# Fitting a nanobody to a histidine kinase-like ATPase domain

A methionine, with its long, flexible, oily side chain, sits on one of the helices that form this binding site. The target is a histidine kinase/HSP90-like ATPase domain-containing protein from unclassified Eubacteriales, possibly just one domain of it. The binder is a 117-residue nanobody. Nothing here has been measured: every structure and every effect is a computed prediction.

Target: MSNNTIKLSLPLNPAYVSTIRLTSSSISERMNFNVSEVEDIKTAISETATYIINSCNPQHCSSFDVTFKMEAEKLFVDILIPTACSDFLESQDNMSLIMIKGCMNEFKVDKDKLNNVTNIHLMKLKG

Starting nanobody: EVQLVESGGGLVQPGGSLRLSCAASGGFSSHLAMGWFRQAPGKEREFVAAIVLRNGFTAYADSVKGRFTISADNSKNTAYLQMNSLKPEDTAVYYCAKRMGAEQPDWGQGTLVTVSS

Modelled complex:
Amino acid sequence: MSNNTIKLSLPLNPAYVSTIRLTSSSISERMNFNVSEVEDIKTAISETATYIINSCNPQHCSSFDVTFKMEAEKLFVDILIPTACSDFLESQDNMSLIMIKGCMNEFKVDKDKLNNVTNIHLMKLKG
Amino acid sequence: EVQLVESGGGLVQPGGSLRLSCAASGGFSSHLAMGWFRQAPGKEREFVAAIVLRNGFTAYADSVKGRFTISADNSKNTAYLQMNSLKPEDTAVYYCAKRMGAEQPDWGQGTLVTVSS
């Protein structure tokens, strides 16, 4: 299999935070991250999902797409939302973003207003 | 019941130092972040500093980097903000904030810091 990718599309509903958290747990354990790293991944991803659900304007966004990409020593997580519902990401000083950044090796946001696509990029490296 | 009690505010001259404390009732957890925000008269509350308790990750507003240091003592359930090289622009009510997982932050009552000649 040349593609080590898992994709989810989730409604903007708190009920599905557990879905992404459990998926991230399953993937990170299968990749043999240690216990602390698994907790970091679960925390960052569930916090990101909750931040989106609580902050995104539901008139502009009904769902978000999550892609897990598994490489030998790295887990990449890319979360796609419409740029129109991404204004909350402009504050880099809130506590949710700080927790996410504290748990992952990479965190960045790429906005493309022309195509109405914003990518939230996270990466965890095995220690 | 979770309560946050700030202390250490006061009047200080420019260039001086203060240490703020924020004691949290209840325990710390691996998902907890503690932070400081401030609000000057007529302005919105702004972020100052935060610490993630499980791994010690810290973040600072650009306006305070190199002058302020956040720390925590998990055994005392207390976060600290060491404020050095204080400027009149740092005058504000300083609020402690606590976050557990995905919940909204809990806020303290605030402590006034005045930096004036």
């Amino acid at each position: 299999m040349s593609n080590n990718t898992i994709k989810l599309s989730l409604p903007l509903n708190p009920a599905y935070v557990s879905t992404i958290r459990l998926t991230s747990s399953s993937i990170s354990e299968r990749m043999n991250f240690n216990v602390s790293e698994v907790e970091d991944i679960k925390t960052a991803i569930s916090e990101t999902a909750t931040y989106i659900i609580n902050s995104c304007n539901p008139q502009h966004c009904s769902s978000f797409d999550v892609t897990f990409k598994m490489e030998a020593e790295k887990l990449f997580v890319d979360i796609l939302i419409p740029t129109a519902c991404s204004d909350f990401l402009e504050s880099q000083d809130n506590m949710s973003l700080i927790m996410i950044k504290g748990c992952m090796n990479e965190f960045k946001v790429d906005k493309d207003k022309l195509n109405n696509v914003t990518n939230i990029h996270l990466m965890k490296l095995k220690g | 019941e979770v309560q946050l009690v700030e202390s250490g505010g006061g009047l200080v001259q420019p260039g001086g130092s203060l240490r703020l404390s924020c004691a949290a009732s209840g325990g710390f957890s691996s998902h907890l972040a503690m932070g400081w925000f401030r609000q000057a008269p007529g302005k919105e509350r702004e972020f100052v500093a935060a610490i993630v308790l499980r791994n010690g990750f810290t973040a600072y507003a650009d306006s305070v980097k190199g002058r302020f240091t956040i720390s925590a003592d998990n055994s005392k359930n207390t976060a600290y903000l060491q404020m050095n090289s204080l400027k009149p622009e740092d005058t504000a009510v300083y609020y402690c904030a606590k976050r557990m997982g995905a919940e909204q932050p809990d806020w303290g009552q605030g402590t006034l810091v005045t930096v004036s000649s």

Numbering is sequential along each chain, with no antibody scheme applied. The methionine is target M95, part of a hydrophobic patch with I98 and M99, near the acidic D40 and E47. Each mutant is built on, and compared with, the best design so far: the incumbent.

## 1. G35->N/A97->L

Binder G35 in CDR1 and A97 in CDR3 both graze target M95. Would enlarging them be expected to raise or lower binding?

Prediction: Lower it sharply, most likely. No reliable pose emerges. There may be too little room beside M95 for the larger side chains.

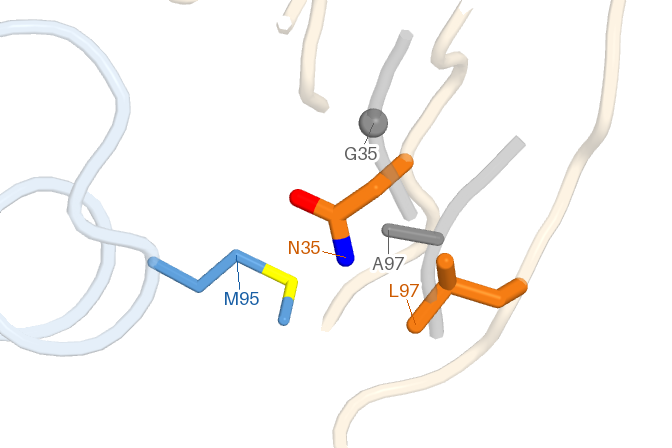
G35->N/A97->L beside target M95, with old side chains gray, new ones orange and target residues blue. Throughout, dashed lines are the polar contacts of just the one model drawn; the description keeps to bonds found in a majority of the models.

## 2. R54->V/F57->Y

In the binder's CDR2, R54 forms a salt bridge with target D40, while F57 rests on I98, K101 and G102. Would these mutations disrupt binding?

Prediction: Yes, severely. The complex cannot be modelled with confidence. Tyrosine's hydroxyl might suit that nonpolar contact poorly, but the two effects cannot be separated.

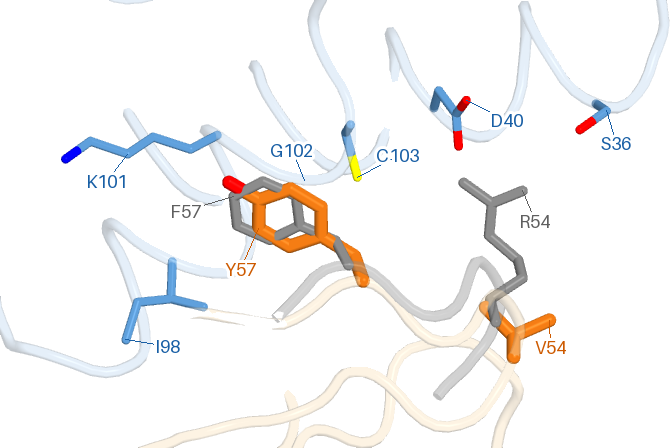
R54->V/F57->Y laid onto the incumbent's pose, near target D40, I98, K101 and G102.

## 3. G35->D/A97->P/Q104->G

Binder G35 and A97 brush target M95, and Q104 has no lasting contact. Does this trio do anything to binding at all?

Prediction: Yes, it weakens it greatly, leaving no convincing pose. Burying aspartate near a methionine could be costly, and proline or glycine could unsettle CDR3.

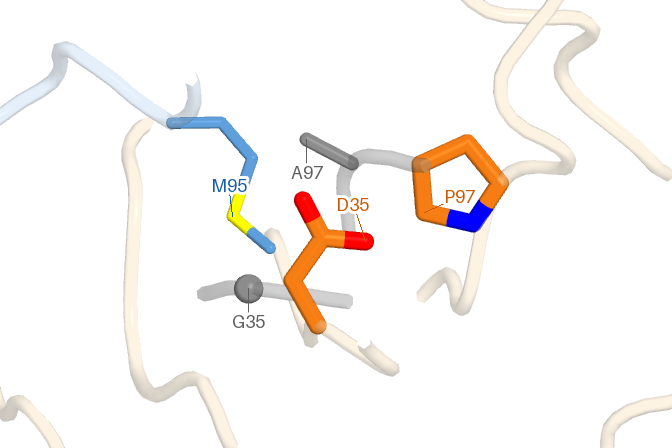
G35->D and A97->P beside target M95.

## 4. A33->V/G101->P

Binder A33 only just reaches target M95, and G101 skims E47 and M99. Is this pair deleterious to binding?

Prediction: No; it is highly advantageous, and becomes the incumbent. V33 packs against M95 and M99, and P101 against T43 and M99. Elsewhere, binder H31 gains contact with E39 and a hydrogen bond to D40, and A97 settles against M95. Binder R99 loses its hydrogen bond to S96, and A102 leaves T50.

Modest hydrophobic additions probably fill space around the methionines, and proline may also stiffen CDR3. Neither mutation can claim the gain alone.

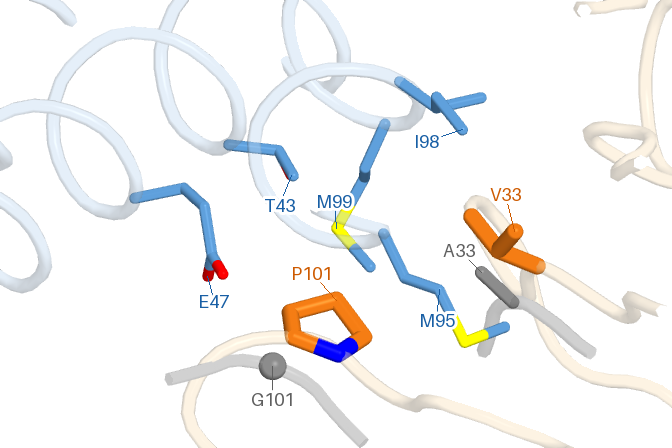
A33->V/G101->P with target T43, M95 and M99.

## 5. P101->I/A102->R

Binder P101 lies against target T43 and M99, and A102 makes a backbone hydrogen bond to E47. Would this mutant hurt the binder's grip?

Prediction: Yes, it would weaken binding. I101 keeps proline's partners and adds E47. R102 reaches T50 but brings positive charge close to target R21. Binder H31 loses E39 and D40, and A59 loses I98. Repulsion and a looser loop are both plausible causes.

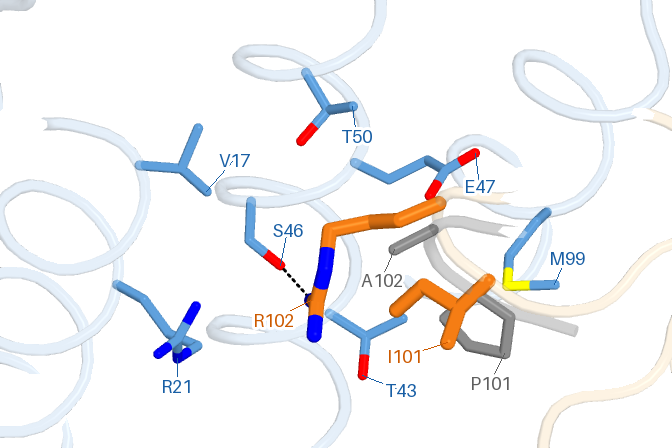
P101->I/A102->R with target R21, T43, E47, T50 and M99.

## 6. V33->L/G35->K

Binder V33 nestles against target M95 and M99, with G35 at the edge of M95. Should these mutations raise or lower binding?

Prediction: Lower it, and by a lot. No trustworthy pose is found. Leucine may overfill valine's space, and lysine brings bulk and charge to a hydrophobic spot. Every mutant replacing G35 has lost its pose, though each carries other changes.

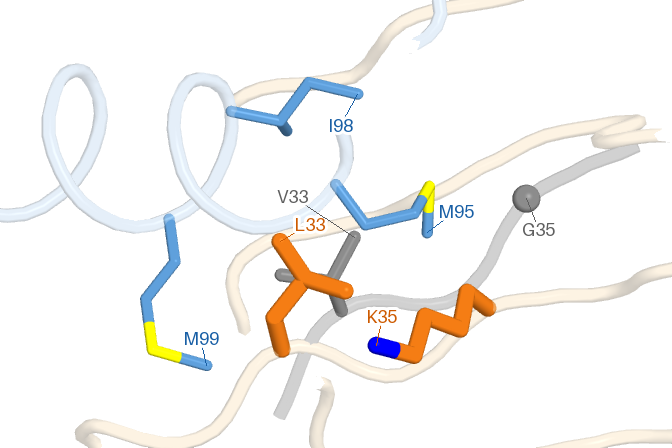
V33->L/G35->K near target M95, I98 and M99.

## 7. H31->M/R99->F

Binder H31 touches target E39, T43 and C103 and hydrogen-bonds to D40 and T43. Binder R99 pairs with E47 and lies along M95, S96 and M99. Would these swaps disrupt binding?

Prediction: Yes, binding is weakened. M31 retains only packing on T43, and F99 keeps the packing without the salt bridge. Binder R54 also loses a hydrogen bond to S36, and P101 slips off T43. This acidic part of the target probably needs polar partners.

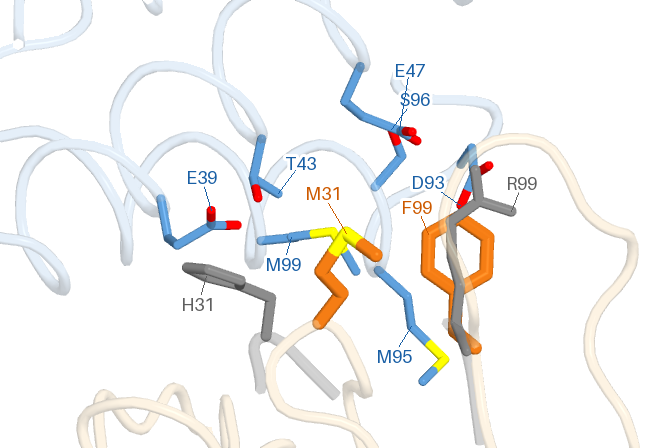
H31->M/R99->F with target E39, T43, E47, M95 and M99.

## 8. F57->N/A102->E

Binder F57 covers target I98, K101 and G102, while A102 holds E47 through its backbone. Do these mutations affect binding at all?

Prediction: Yes, they weaken it. N57 trades the ring's packing for a hydrogen bond to the G102 backbone. E102 adds a salt bridge with R21 and a hydrogen bond to S46, and binder H31 gains packing on D40. The new polar bonds, which must compete with water, may not repay the lost aromatic contact.

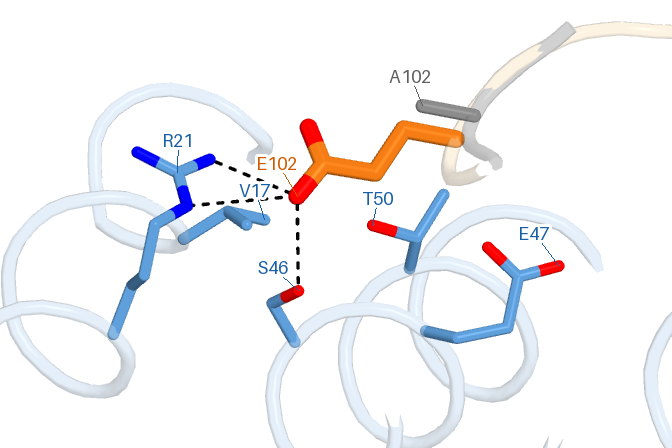
A102->E with target R21, S46 and E47.

## 9. R54->Q/N55->L/A102->S

Binder R54 bonds to target S36 and D40, N55 to the backbone of G102, and the A102 backbone to E47. Is this combination deleterious to binding?

Prediction: No; it is advantageous, and takes over as incumbent. Q54 has no persistent contact, L55 packs against G102 and C103, and S102 preserves the backbone bond.

Glycine leaves an open patch on a helix that leucine can cover, which may explain the gain. The D40 salt bridge looks dispensable here, so its loss alone is an unlikely explanation for mutant 2.

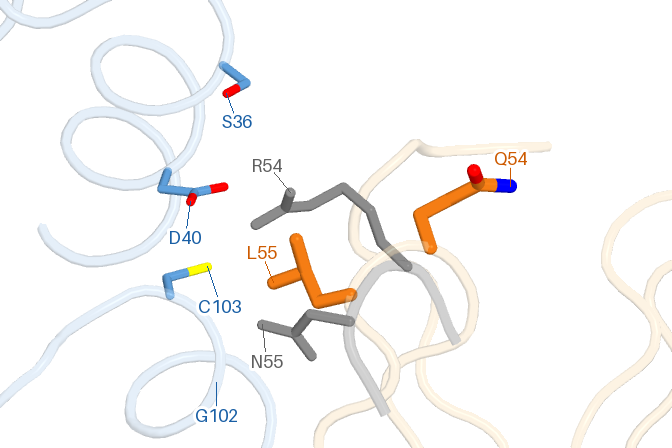
R54->Q/N55->L with target S36, D40, G102 and C103.

## 10. V52->M/P101->Y/P105->F

Binder V52 touches target I98, P101 sits on T43 and M99, and P105 has no regular partner. Would this mutant hurt the binder's grip?

Prediction: Yes, badly. No dependable pose remains. All three side chains grow and CDR3 loses two prolines, so either crowding or a changed loop shape could be responsible.

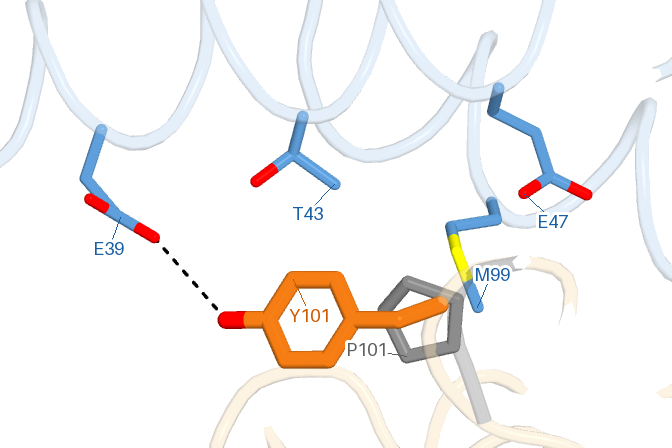
P101->Y with target E39, T43, E47 and M99.

## 11. R99->K/S102->L

Binder R99 bridges to target E47 and packs along M95, S96 and M99. S102 offers E47 a backbone hydrogen bond. Would these mutations be expected to raise or lower binding?

Prediction: Raise it, most likely, giving a new incumbent. K99 keeps the salt bridge, M95 and S96, but lets go of M99. L102 keeps the backbone bond and packs against S46, and binder P105 now meets M95. The pair seems to add packing while preserving the charge match, though each mutation's share is unknown.

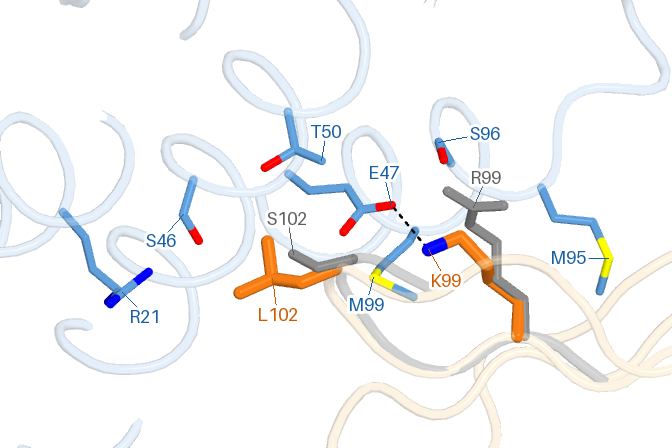
R99->K/S102->L with target S46, E47, M95 and S96.

## 12. F57->D/K99->E/P101->E

Binder F57 lies on target I98, K101 and G102. K99 engages E47, M95 and S96, and P101 meets T43 and M99. Would three acidic replacements disrupt binding?

Prediction: Yes, drastically, with no credible pose. Target E47 would probably repel the glutamates, while aspartate cannot supply phenylalanine's nonpolar surface.

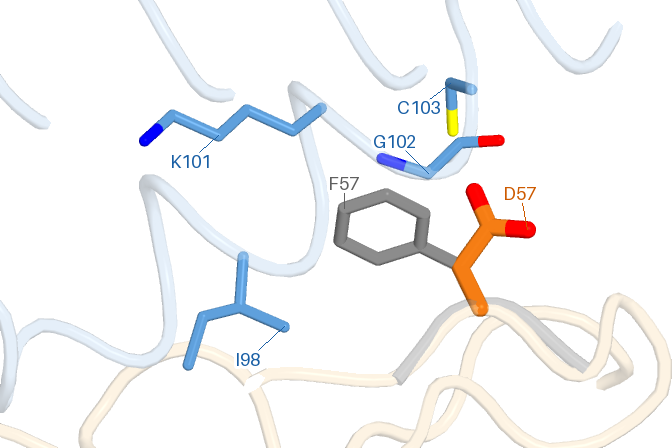
F57->D laid onto the incumbent's pose, with target I98, K101 and G102.

## 13. A50->V/L102->K

Binder A50 contacts target I98, while L102 leans on S46 and bonds to E47 through its backbone. Does this pair change binding at all?

Prediction: Yes, it weakens it greatly. V50 still touches I98, but binder F47 no longer does. K102 keeps the backbone bond, exchanges S46 for T50 and approaches target R21. As in mutant 5, like charges may be repelling, and valine may also displace F47.

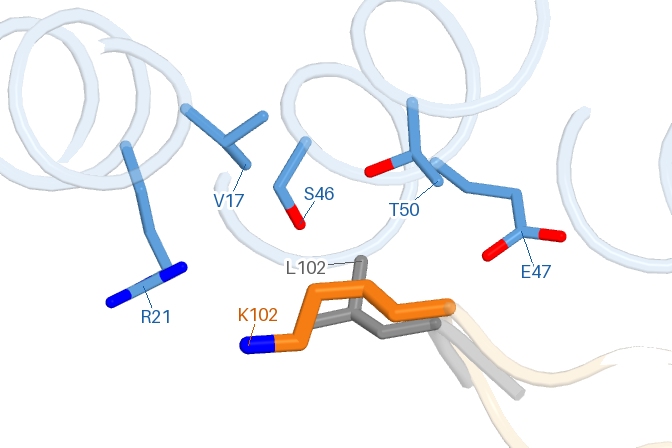
L102->K with target R21, S46, E47 and T50.

## 14. A50->V/V52->L/P101->A

Binder A50 and V52 both meet target I98, and P101 packs against T43 and M99. Is this set deleterious to binding?

Prediction: Yes, deleterious. V50 adds M95, but L52 shifts from I98 to G102, which binder L55 loses. A101 makes only glancing contacts. The larger CDR2 residues seem to compete with their neighbours while CDR3 gives up packing.

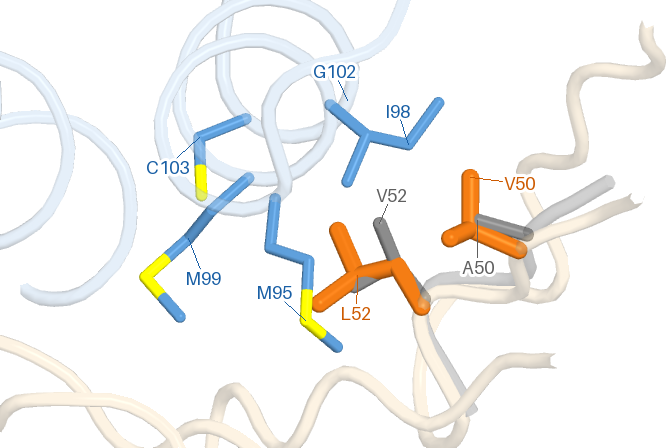
A50->V/V52->L with target M95, I98 and G102.

## 15. V52->A/P101->S/L102->S

Binder V52 rests on target I98, P101 on T43 and M99, and L102 on S46. Would these smaller residues hurt the binder's grip?

Prediction: Yes, they would weaken it greatly. A52 loses its hold, and binder F37 loses D93. S101 keeps M99 and hydrogen-bonds to E47, while S102 bonds to T50 and retains its backbone link to E47. Since S102 was acceptable in mutant 9, lost packing at 52 and 101 is the likelier main cause.

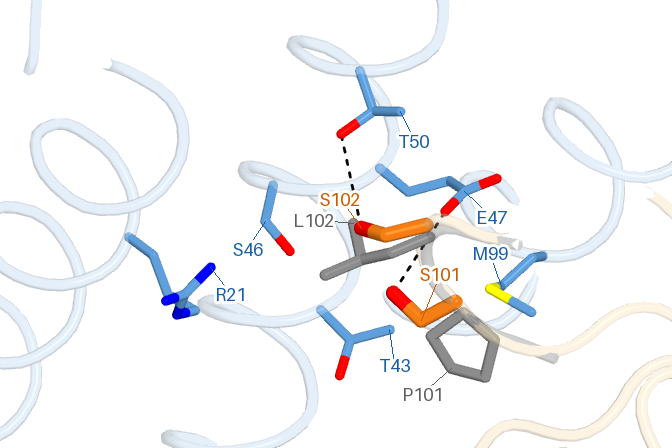
P101->S/L102->S with target T43, E47, T50 and M99.

## 16. H31->L/P101->T

Binder H31 touches target E39, T43, M99 and C103, with hydrogen bonds to D40 and T43. P101 shares T43 and M99. Should these mutations raise or lower binding?

Prediction: Lower it, most likely. L31 and T101 each keep only M99. Like methionine in mutant 7, leucine cannot reproduce histidine's hydrogen bonds, although losing proline may matter too.

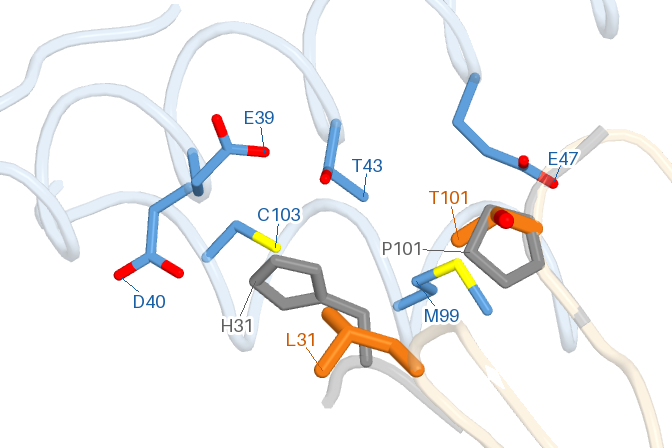
H31->L/P101->T with target D40, T43 and M99.

## The resulting design

Mutant 11 is the overall best, with a confidently modelled interface and far better predicted binding than the start. Its net changes are A33->V/R54->Q/N55->L/R99->K/G101->P/A102->L.

Final nanobody: EVQLVESGGGLVQPGGSLRLSCAASGGFSSHLVMGWFRQAPGKEREFVAAIVLQLGFTAYADSVKGRFTISADNSKNTAYLQMNSLKPEDTAVYYCAKKMPLEQPDWGQGTLVTVSS

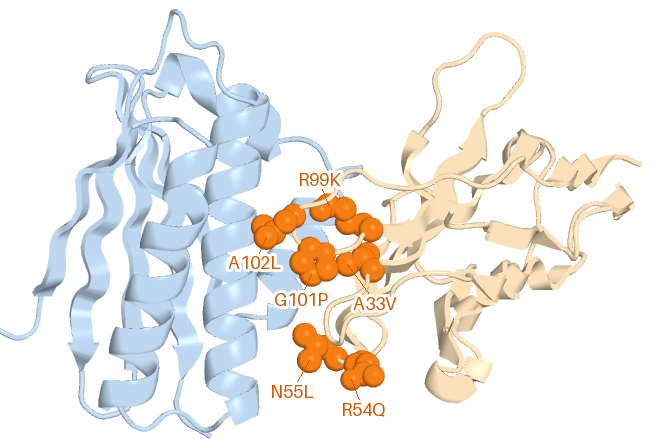
The final complex, with the target pale blue, the binder pale orange and the changed side chains as orange spheres.

## What this target wants

The predictions favor a close hydrophobic fit around target M95, I98 and M99. Binder V33, F37, A97 and P105 surround M95, while F47, A50, V52, F57 and A59 cover I98. L55 and the F57 ring extend that cover over target G102. In CDR3, compact, rigid proline is favored at 101, against T43 and M99. Uncharged leucine suits 102, packing on S46 while its backbone bonds to E47.

The acidic side calls for polar partners: histidine at binder 31 for target D40 and T43, and a positive side chain at 99 for E47. The salt bridge from binder 54 appears optional.

The predictions argue against replacing G35 or P101, enlarging A50 or A97, resizing V52, making 57 more polar, or putting positive charge at 102 near target R21. Every mutant combines several changes, so these preferences are inferred from recurring patterns, and none is established in isolation.